Engineer: The target is a Knr4/Smi1-like domain-containing protein from Bacillales.

Target sequence: MDWYKRISKIVPPNEFVLSNPVIVGEQVDEDISSHWFIVGHDGNGDYISIDLHQERSGKCYDSFWDRHGVLGDCPVIAKSFTELLNQLVKNKGERWYWLKEDFESLGDAYDDIVENESLR

Starting binder: NLNRLVDRMLDKLPKFQDEGKRKKIKEKFPMFVERRRGKSDKEIMDAFGLFVLARIPLSERKEILKLIFQ

Predicted structure:
């Protein structure tokens, strides 16, 4: 298995679009995921997103179809895009480094905002 | 038997009275469960409720919260 095939796809600029229309099929205006953009995917419904909200800028999330926008089940997989790329390269032969049993949790996408009760 | 719980949840949600939308989300449930091997039935159903919550209009979300957390 070639190391460069471990990364399904980091998207080109014209595919760097808002996550919800692609993953959910519609806009979701009242959720923090409204600030998330697609940065990668496997062509099978599993995505990686990046948060461009000013206060969370650069965090990357597991936006698999069954995890995207799901409180408590939406891992932070990198604290920056540079970190994401480094981890993908470091994990030759492994496509999803954060699914390995030795991955130390970086928390959930919703950890910092749940207590402020927001319908956004 | 988890499929019954899914049907009870969807019965309460206006979006999923549309047969096409109901079929699409129910078709996802088997793989949703498979990706959560080792979790309890309650953990799986709570997670699925939150998954559904993320995919319904705001006006319907309050209803699903009542169903999940009662």
């Amino acid at each position: 298995m070639d190391w460069y095939k471990r990364i399904s796809k980091i998207v080109p600029p014209n595919e760097f679009v808002l996550s919800n229309p692609v993953i959910v099929g519609e806009q979701v205006d009242e959720d923090i995921s409204s600030h998330w953009f697609i940065v990668g995917h496997d062509g099978n419904g599993d995505y990686i997103s990046i948060d461009l909200h000013q206060e969370r800028s650069g965090k990357c999330y597991d936006s698999f179809w069954d995890r995207h926008g799901v409180l408590g089940d939406c891992p932070v997989i990198a604290k920056s895009f540079t970190e994401l790329l480094n981890q993908l390269v470091k994990n030759k032969g492994e496509r999803w480094y954060w699914l390995k049993e030795d991955f130390e949790s970086l928390g959930d996408a919703y950890d910092d905002i749940v207590e402020n009760e927001s319908l956004r | 038997n988890l499929n019954r719980l899914v049907d009870r949840m969807l019965d309460k949600l206006p979006k999923f009275q549309d047969e096409g939308k109901r079929k699409k989300i129910k078709e996802k449930f088997p793989m949703f469960v498979e990706r959560r091997r080792g979790k309890s039935d309650k953990e799986i159903m709570d997670a699925f409720g939150l998954f559904v919550l993320a995919r319904i209009p705001l006006s319907e979300r309050k209803e699903i919260l009542k169903l999940i957390f009662q």

Analyst: All structures here are predicted, and the binding outcomes are computed from their interfaces rather than measured.

Engineer: Does the binder's Arg36Val variant gain or lose affinity for the target?

Analyst: It is predicted to lose a great deal. Arg36, in helix 2, forms salt bridges with target Asp66 and Asp73 and hydrogen-bonds to the Asp66 backbone, despite the like charge of target Arg67 nearby. With valine, the binder has no reliable placement, plausibly because a short, uncharged side chain cannot engage those acids.

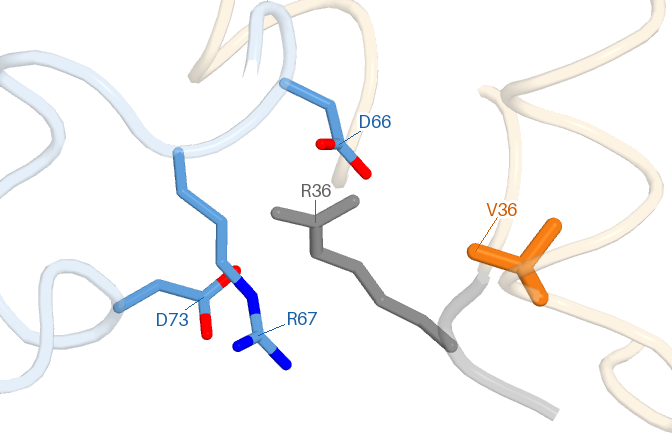
Arg36Val with target Asp66, Arg67 and Asp73, showing the old side chain in gray, the new in orange and target residues in blue. These views use one predicted model apiece and draw its polar contacts as dashes; the text counts only contacts that most of the models share.

Engineer: Consider Leu50Gln with Arg55Phe, both in helix 3. Do they raise, lower or preserve binding?

Analyst: They roughly preserve predicted binding. Leu50 only grazes target Val70 and Leu71, whereas glutamine rests against both and hydrogen-bonds to target Arg120. Phenylalanine gives up Arg55's hydrogen bonds to the backbone of target Trp65 and His68, merely brushing Val24 and Glu26. Gain and loss may cancel, and neither mutation is kept.

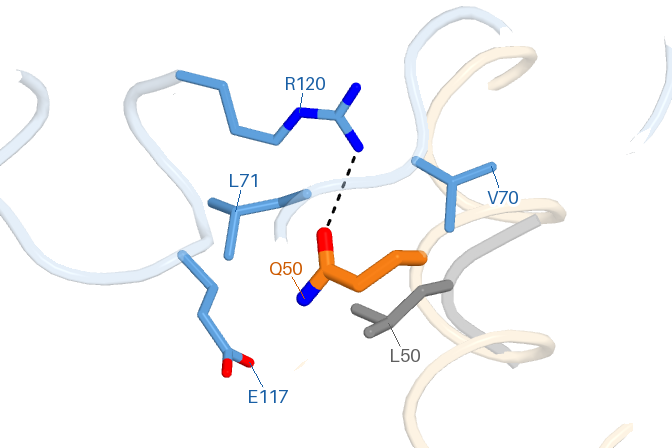
Leu50Gln with target Val70, Leu71, Glu117 and Arg120.

Engineer: Would the binder bind better or worse after Phe51His and Arg55His?

Analyst: Worse, by prediction. Phe51, in helix 3, lies against target Trp65, Asp66 and Val70, while Arg55 reaches the target's backbone. Histidine is more polar than the first and shorter than the second, but the variant's position is uncertain, and either mutation could be responsible.

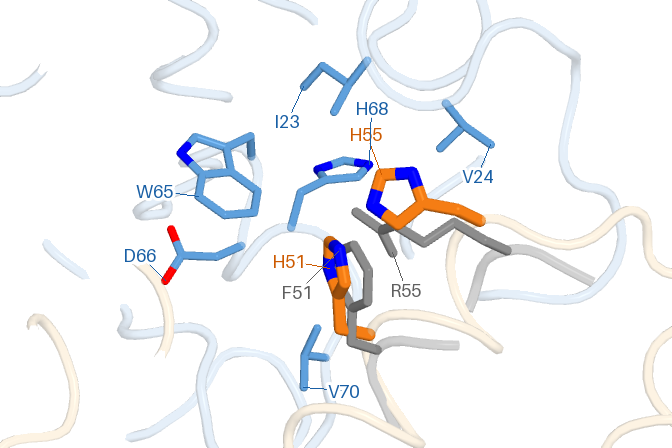
Phe51His and Arg55His with target Val24, Trp65, Asp66, His68 and Val70.

Engineer: What is the expected outcome of Lys24Gln with Leu53Ala?

Analyst: Probably unchanged binding. Neither position 24 in helix 2 nor position 53 in helix 3 touches the target consistently, before or after, which likely explains the tolerance. The starting binder remains the best design so far.

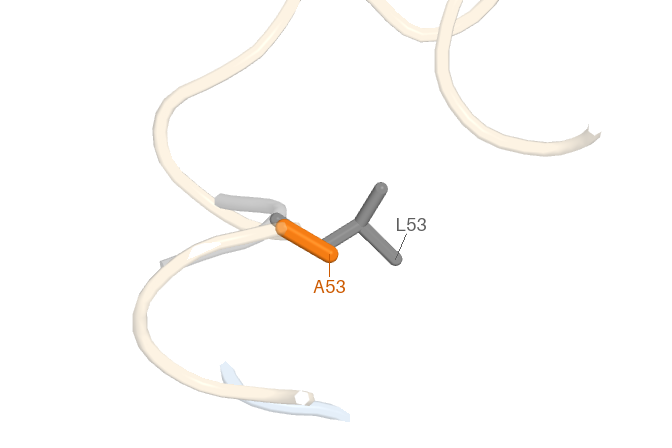
Leu53Ala, with no target residue near enough to draw.

Engineer: Tell me whether the variant with Lys24Asn and Ala54Ser gains or loses affinity.

Analyst: Neither; predicted affinity is about the same. Position 24 still has no lasting contact. In helix 3, Ala54 skims target Val28 and Gly69, while serine settles against Val70. Binder Arg35 gains contact with target Trp3 and Arg55 with target Val24, but Arg36 loses its hydrogen bond to the target's backbone. The pair is not kept.

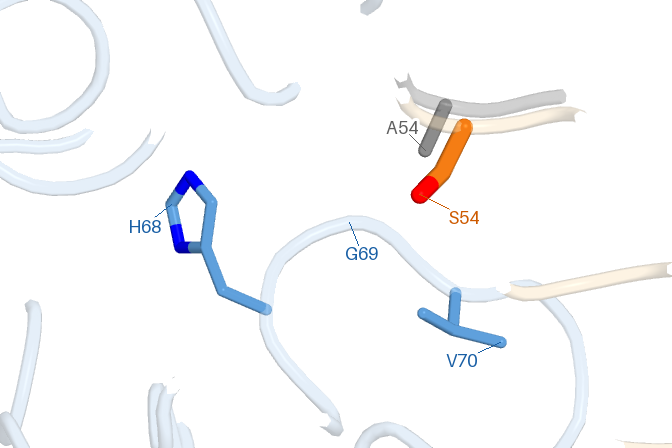
Ala54Ser with target His68, Gly69 and Val70.

Engineer: Consider Phe32Tyr with Arg35Pro in helix 2. Does this step raise, lower or preserve binding?

Analyst: It lowers predicted binding sharply. Phe32 leans on target Asp66, and Arg35 forms salt bridges with target Asp46 and Asp66 while lying against Trp65. The variant cannot be placed with confidence. Proline removes the charge and may distort the helix, though tyrosine's share is unknown.

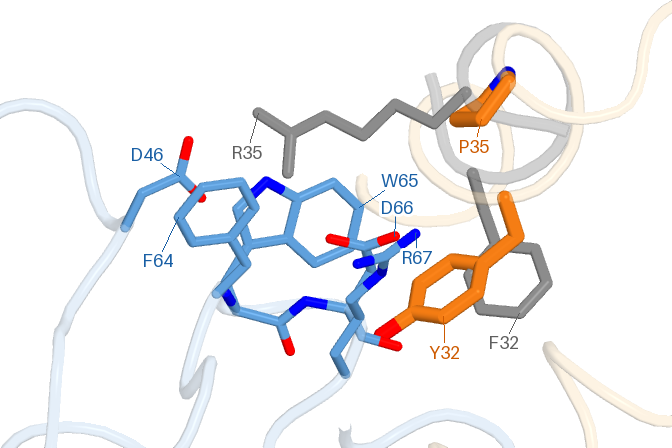
Phe32Tyr and Arg35Pro, laid onto the earlier design's pose, with target Asp46, Trp65 and Asp66.

Engineer: Would it bind better or worse after Arg35Tyr alone?

Analyst: Far worse, the prediction says, with no dependable binding arrangement. Tyrosine could in principle lie against target Trp65, but cannot form salt bridges with Asp46 and Asp66. That suggests bulk is no substitute for charge here.

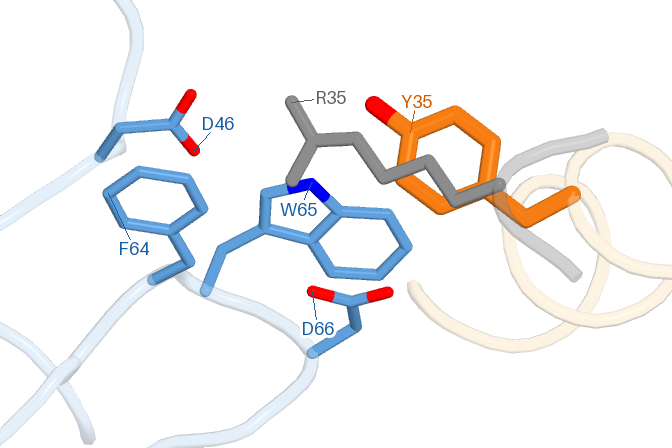
Arg35Tyr with target Asp46, Phe64, Trp65 and Asp66.

Engineer: What is the expected binding outcome of Leu50Tyr?

Analyst: Probably improved binding. Where leucine hardly reaches target Val70 and Leu71, tyrosine sits against both, and its broad ring plausibly covers this hydrophobic patch better. Other contacts appear too: binder Arg35 with target Asp66, Ala54 with target Gly69, and Arg55 with target Val24. This becomes the best design so far.

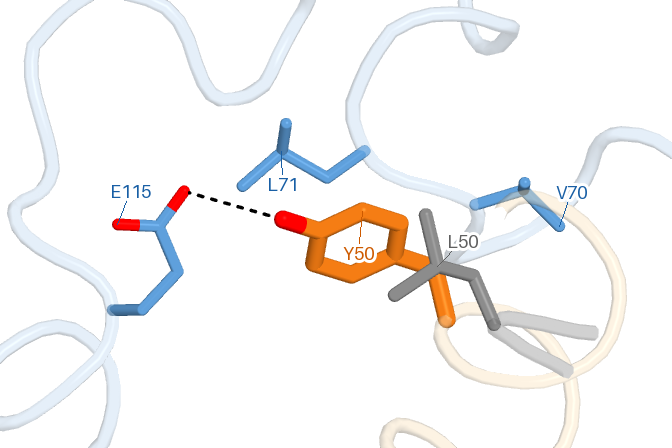
Leu50Tyr with target Val70, Leu71 and Glu115.

Engineer: On that design, does Leu65Lys in helix 4 gain or lose affinity?

Analyst: It loses predicted affinity. Leucine lightly touches target Asn116, while lysine hydrogen-bonds to the backbone of target Leu119, and binder Leu58 picks up target Asp29. However, the new contacts of binder Arg35 and Ala54 vanish, as does Arg55's bond to target His68. Those losses may outweigh the gains.

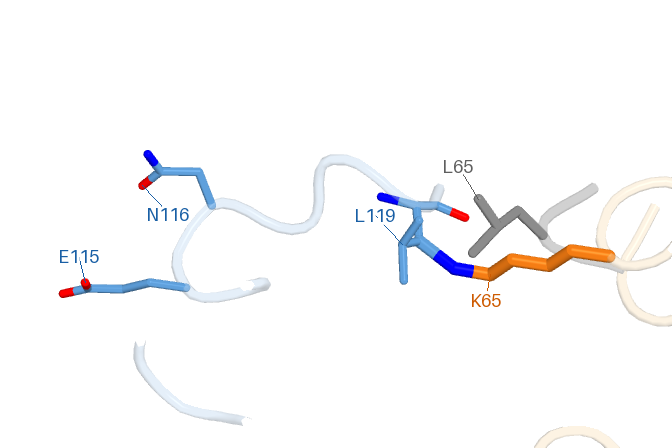
Leu65Lys with target Glu115, Asn116 and Leu119.

Engineer: Consider Met31Pro with Pro57Phe. Do they raise, lower or preserve binding?

Analyst: They lower computed binding greatly. The contacts don't explain it: proline touches target Trp65 as Met31 does, and phenylalanine reaches target Glu26 from a loop position that otherwise has no steady partner. Adding proline to helix 2, or removing it from the loop, might disturb the binder's shape.

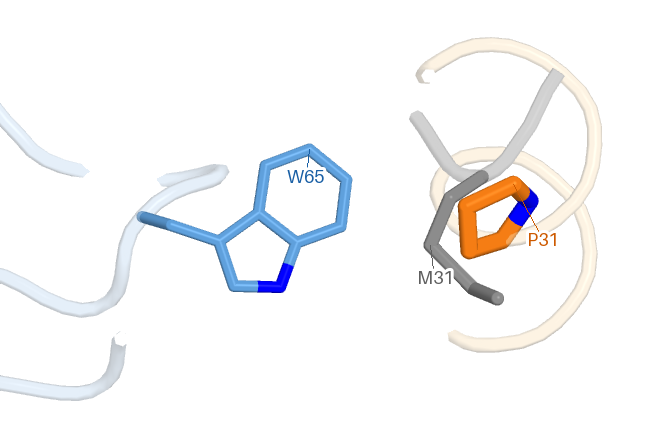
Met31Pro with target Trp65.

Engineer: Would binding be better or worse after Arg36His and Arg55Leu?

Analyst: Much worse, as modelled. Histidine hydrogen-bonds to target Asp66 but lacks the salt bridges to Asp66 and Asp73. Leucine loses Arg55's backbone bonds and scarcely meets target Val24. The binder shifts, pulling Tyr50 off target Val70 and Leu71, and Phe51 off Val70. New contacts from binder Ala54, Ser59 and Leu65 apparently cannot compensate.

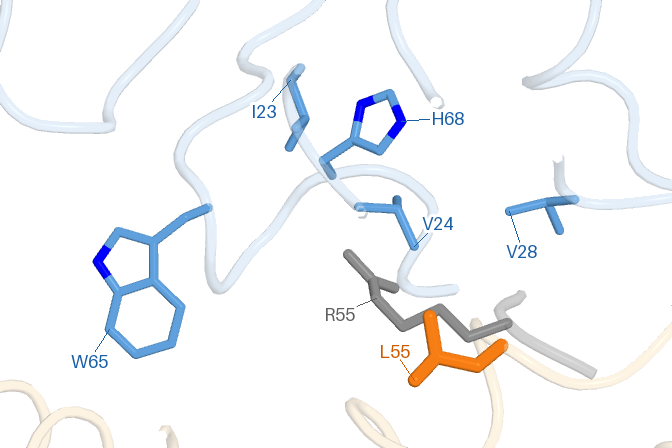
Arg55Leu with target Ile23, Val24, Val28, Trp65 and His68.

Engineer: What is the expected outcome of Phe51Leu with Arg61Lys?

Analyst: Probably diminished binding. Leucine keeps target Asp66 and Val70 but loses Trp65, which an aromatic ring may suit better. In helix 4, Arg61 rests on target Leu119, whereas lysine only brushes target Asp29 and Glu30. Either loss could matter.

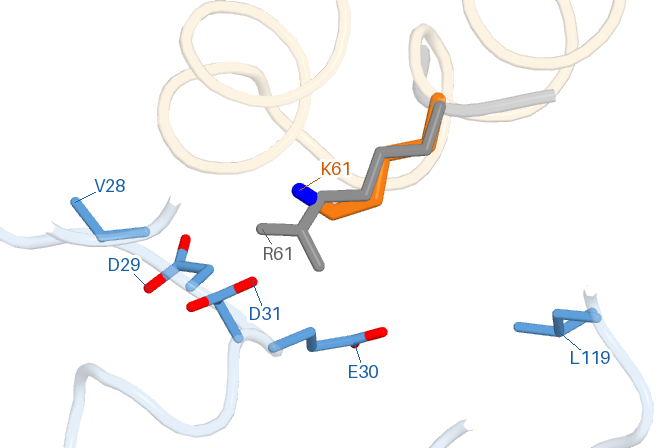
Arg61Lys with target Asp29, Glu30 and Leu119.

Engineer: Tell me whether Arg35Ala with Leu58Glu gains or loses affinity.

Analyst: It loses heavily in predicted affinity, and no trustworthy complex emerges. Alanine cannot bridge to target Asp46 and Asp66. Leu58, in helix 4, sits at the edge of target Glu30 and Leu119, so glutamate there could add repulsion from Glu30.

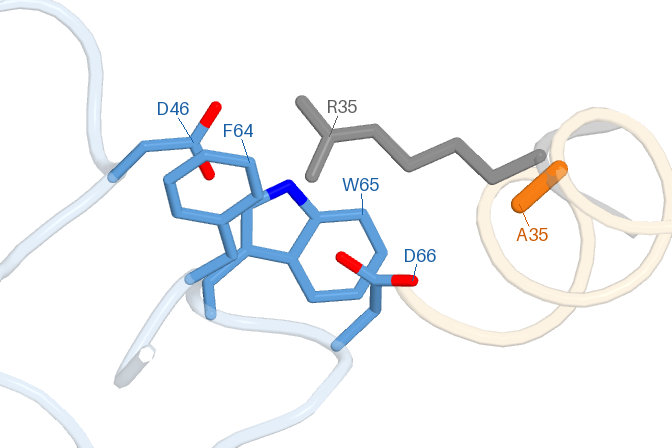
Arg35Ala, laid onto the earlier design's pose, with target Asp46, Phe64, Trp65 and Asp66.

Engineer: Consider Lys28Asp with Phe51Ile. Is binding raised, lowered or preserved?

Analyst: Predicted binding is greatly lowered, and the binder's placement becomes unclear. Lys28, in helix 2, and Phe51 both press against target Trp65. Aspartate is short and brings negative charge toward an acidic surface, while isoleucine lacks a flat ring, so both may contribute.

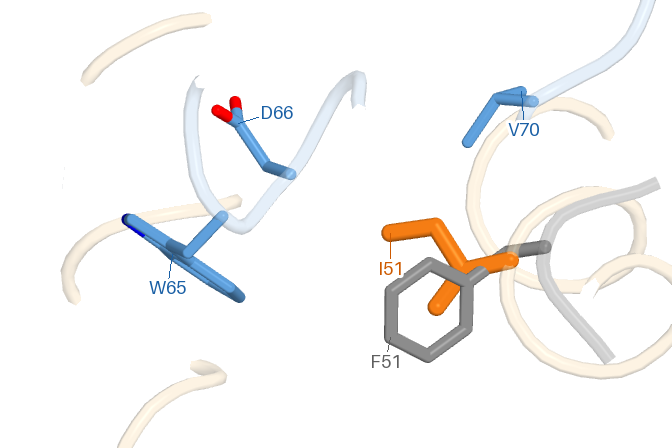
Phe51Ile with target Trp65, Asp66 and Val70.

Engineer: Would the binder do better or worse after Arg55Tyr?

Analyst: Worse, according to the prediction. Arginine touches target Val24 and hydrogen-bonds to the backbone of Trp65 and His68. Tyrosine holds no stable contact, and binder Ala54 loses target Gly69. A rigid ring seems less able to reach these partners; in the earlier Arg55Phe step, Leu50Gln may have masked a similar cost.

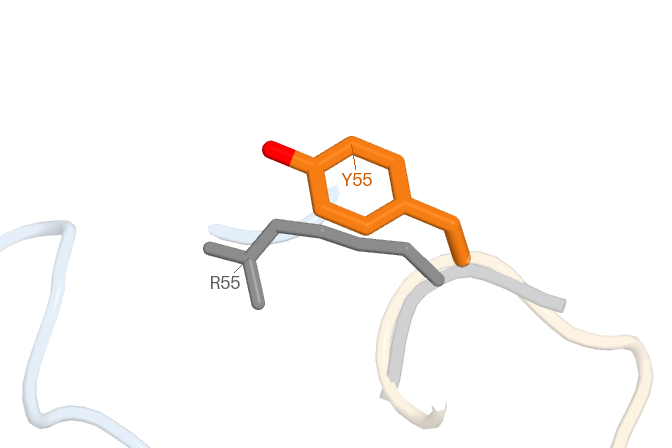
Arg55Tyr, with the old binder laid onto the new pose and no target residue near enough to draw.

Engineer: What is the expected outcome of Lys15Met with Arg36Lys?

Analyst: Probably weaker binding. Methionine removes the salt bridge from loop residue Lys15 to target Glu26. Lys36 keeps arginine's bonds to target Asp66 and Asp73, but sits near the positive Arg67. Binder Lys39 gains a bridge to target Asp73, while Lys28 leaves target Trp65. The lost Glu26 pairing is a plausible cause, though this step doesn't isolate it.

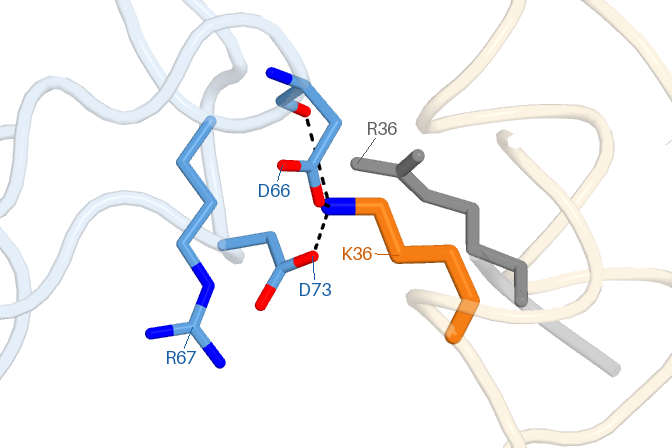
Arg36Lys with target Asp66, Arg67 and Asp73.

Engineer: Does the variant with Tyr50Arg and Ala54Met gain or lose affinity?

Analyst: It gains predicted affinity. Arginine retains tyrosine's contacts with target Val70 and Leu71. Ala54 meets only target Gly69, while methionine also reaches Val28 and Asp31. Binder Arg35 fits less closely against target Asp66, and Arg55 loses its bond to target His68. Methionine's reach may outweigh that, but the credit belongs to the pair, and both join the best design so far.

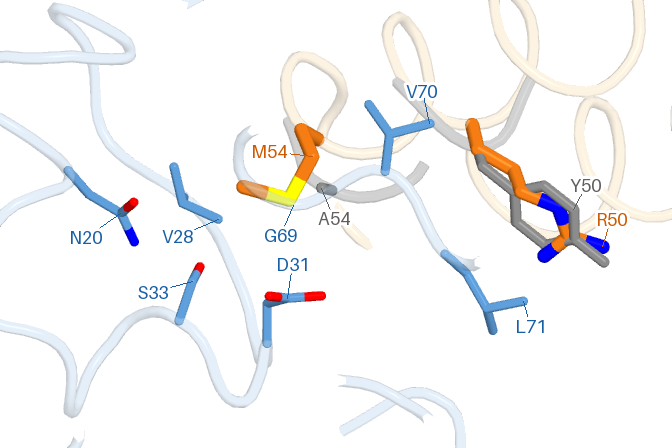
Tyr50Arg and Ala54Met with target Val28, Asp31, Gly69, Val70 and Leu71.

Engineer: Consider Arg50Tyr with Leu58Pro. Do they raise, lower or preserve binding?

Analyst: They raise predicted binding greatly. The restored tyrosine covers target Val70 and Leu71, as arginine does. Leu58 touches target Glu30 and makes a backbone hydrogen bond to Asp29; proline gives up that bond and nestles against both. Binder Leu53 gains target Arg120, while Phe51 loses target Val70. Proline may steady the start of helix 4, and tyrosine may suit the hydrophobic patch better, but their effects are not separated. Both carry forward alongside Met54.

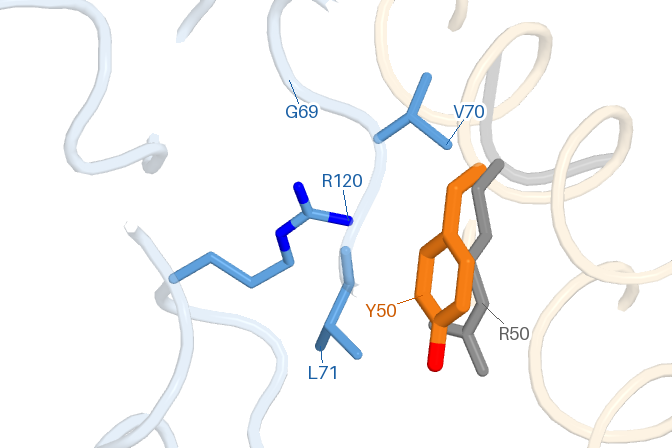
Arg50Tyr with target Gly69, Val70, Leu71 and Arg120.

Engineer: Would it bind better or worse after Arg35Gln and Met54Phe?

Analyst: Far worse, by prediction. Neutral glutamine loses the salt bridges to target Asp46 and Asp66 and the contact with Trp65, only grazing Asp66. Phenylalanine keeps methionine's partners and adds target Ser33, but the binder shifts and its Leu53 leaves target Arg120. Given Arg35Tyr, lost charge is the likelier cause, though the ring's bulk may contribute.

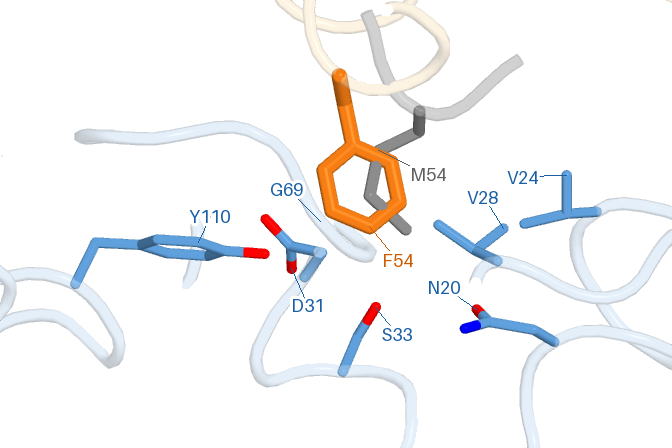
Met54Phe with target Val28, Asp31, Ser33 and Gly69.

Engineer: Which design is best overall?

Analyst: The one carrying Leu50Tyr, Ala54Met and Leu58Pro. It is predicted to bind far better than the start, with a confidently modelled interface.

Its sequence is: NLNRLVDRMLDKLPKFQDEGKRKKIKEKFPMFVERRRGKSDKEIMDAFGYFVLMRIPPSERKEILKLIFQ

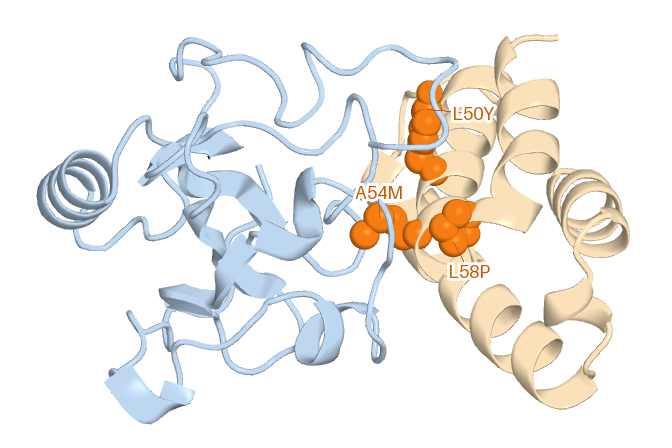
The whole final complex, with the target pale blue, the binder pale orange and side chains that differ from the start as orange spheres.

Engineer: What does this target want from a binder?

Analyst: The predictions favor positive charge on helix 2, with Arg35 facing target Asp46 and Asp66, and Arg36 facing target Asp66 and Asp73. Around target Trp65, they favor keeping the binder's long or aromatic Lys28, Met31, Phe32 and Phe51, though none is varied alone.

On helix 3, they favor tyrosine at 50 over target Val70 and Leu71, and arginine at 55, which ends up against target Val24. Methionine at 54, reaching target Val28, Asp31 and Gly69, and proline at 58, against target Asp29 and Glu30, each have support from a paired step. At the edges, binder Lys15 pairs with target Glu26, Leu53 meets target Arg120, and Arg61 hydrogen-bonds to the backbone of target Asp29 and Glu30.

The predictions argue most clearly against removing the charge at binder position 35 or 36, and also against tyrosine at 55. Paired steps suggest avoiding proline within helix 2, acidic residues at 28 or 58, and smaller replacements for Phe51.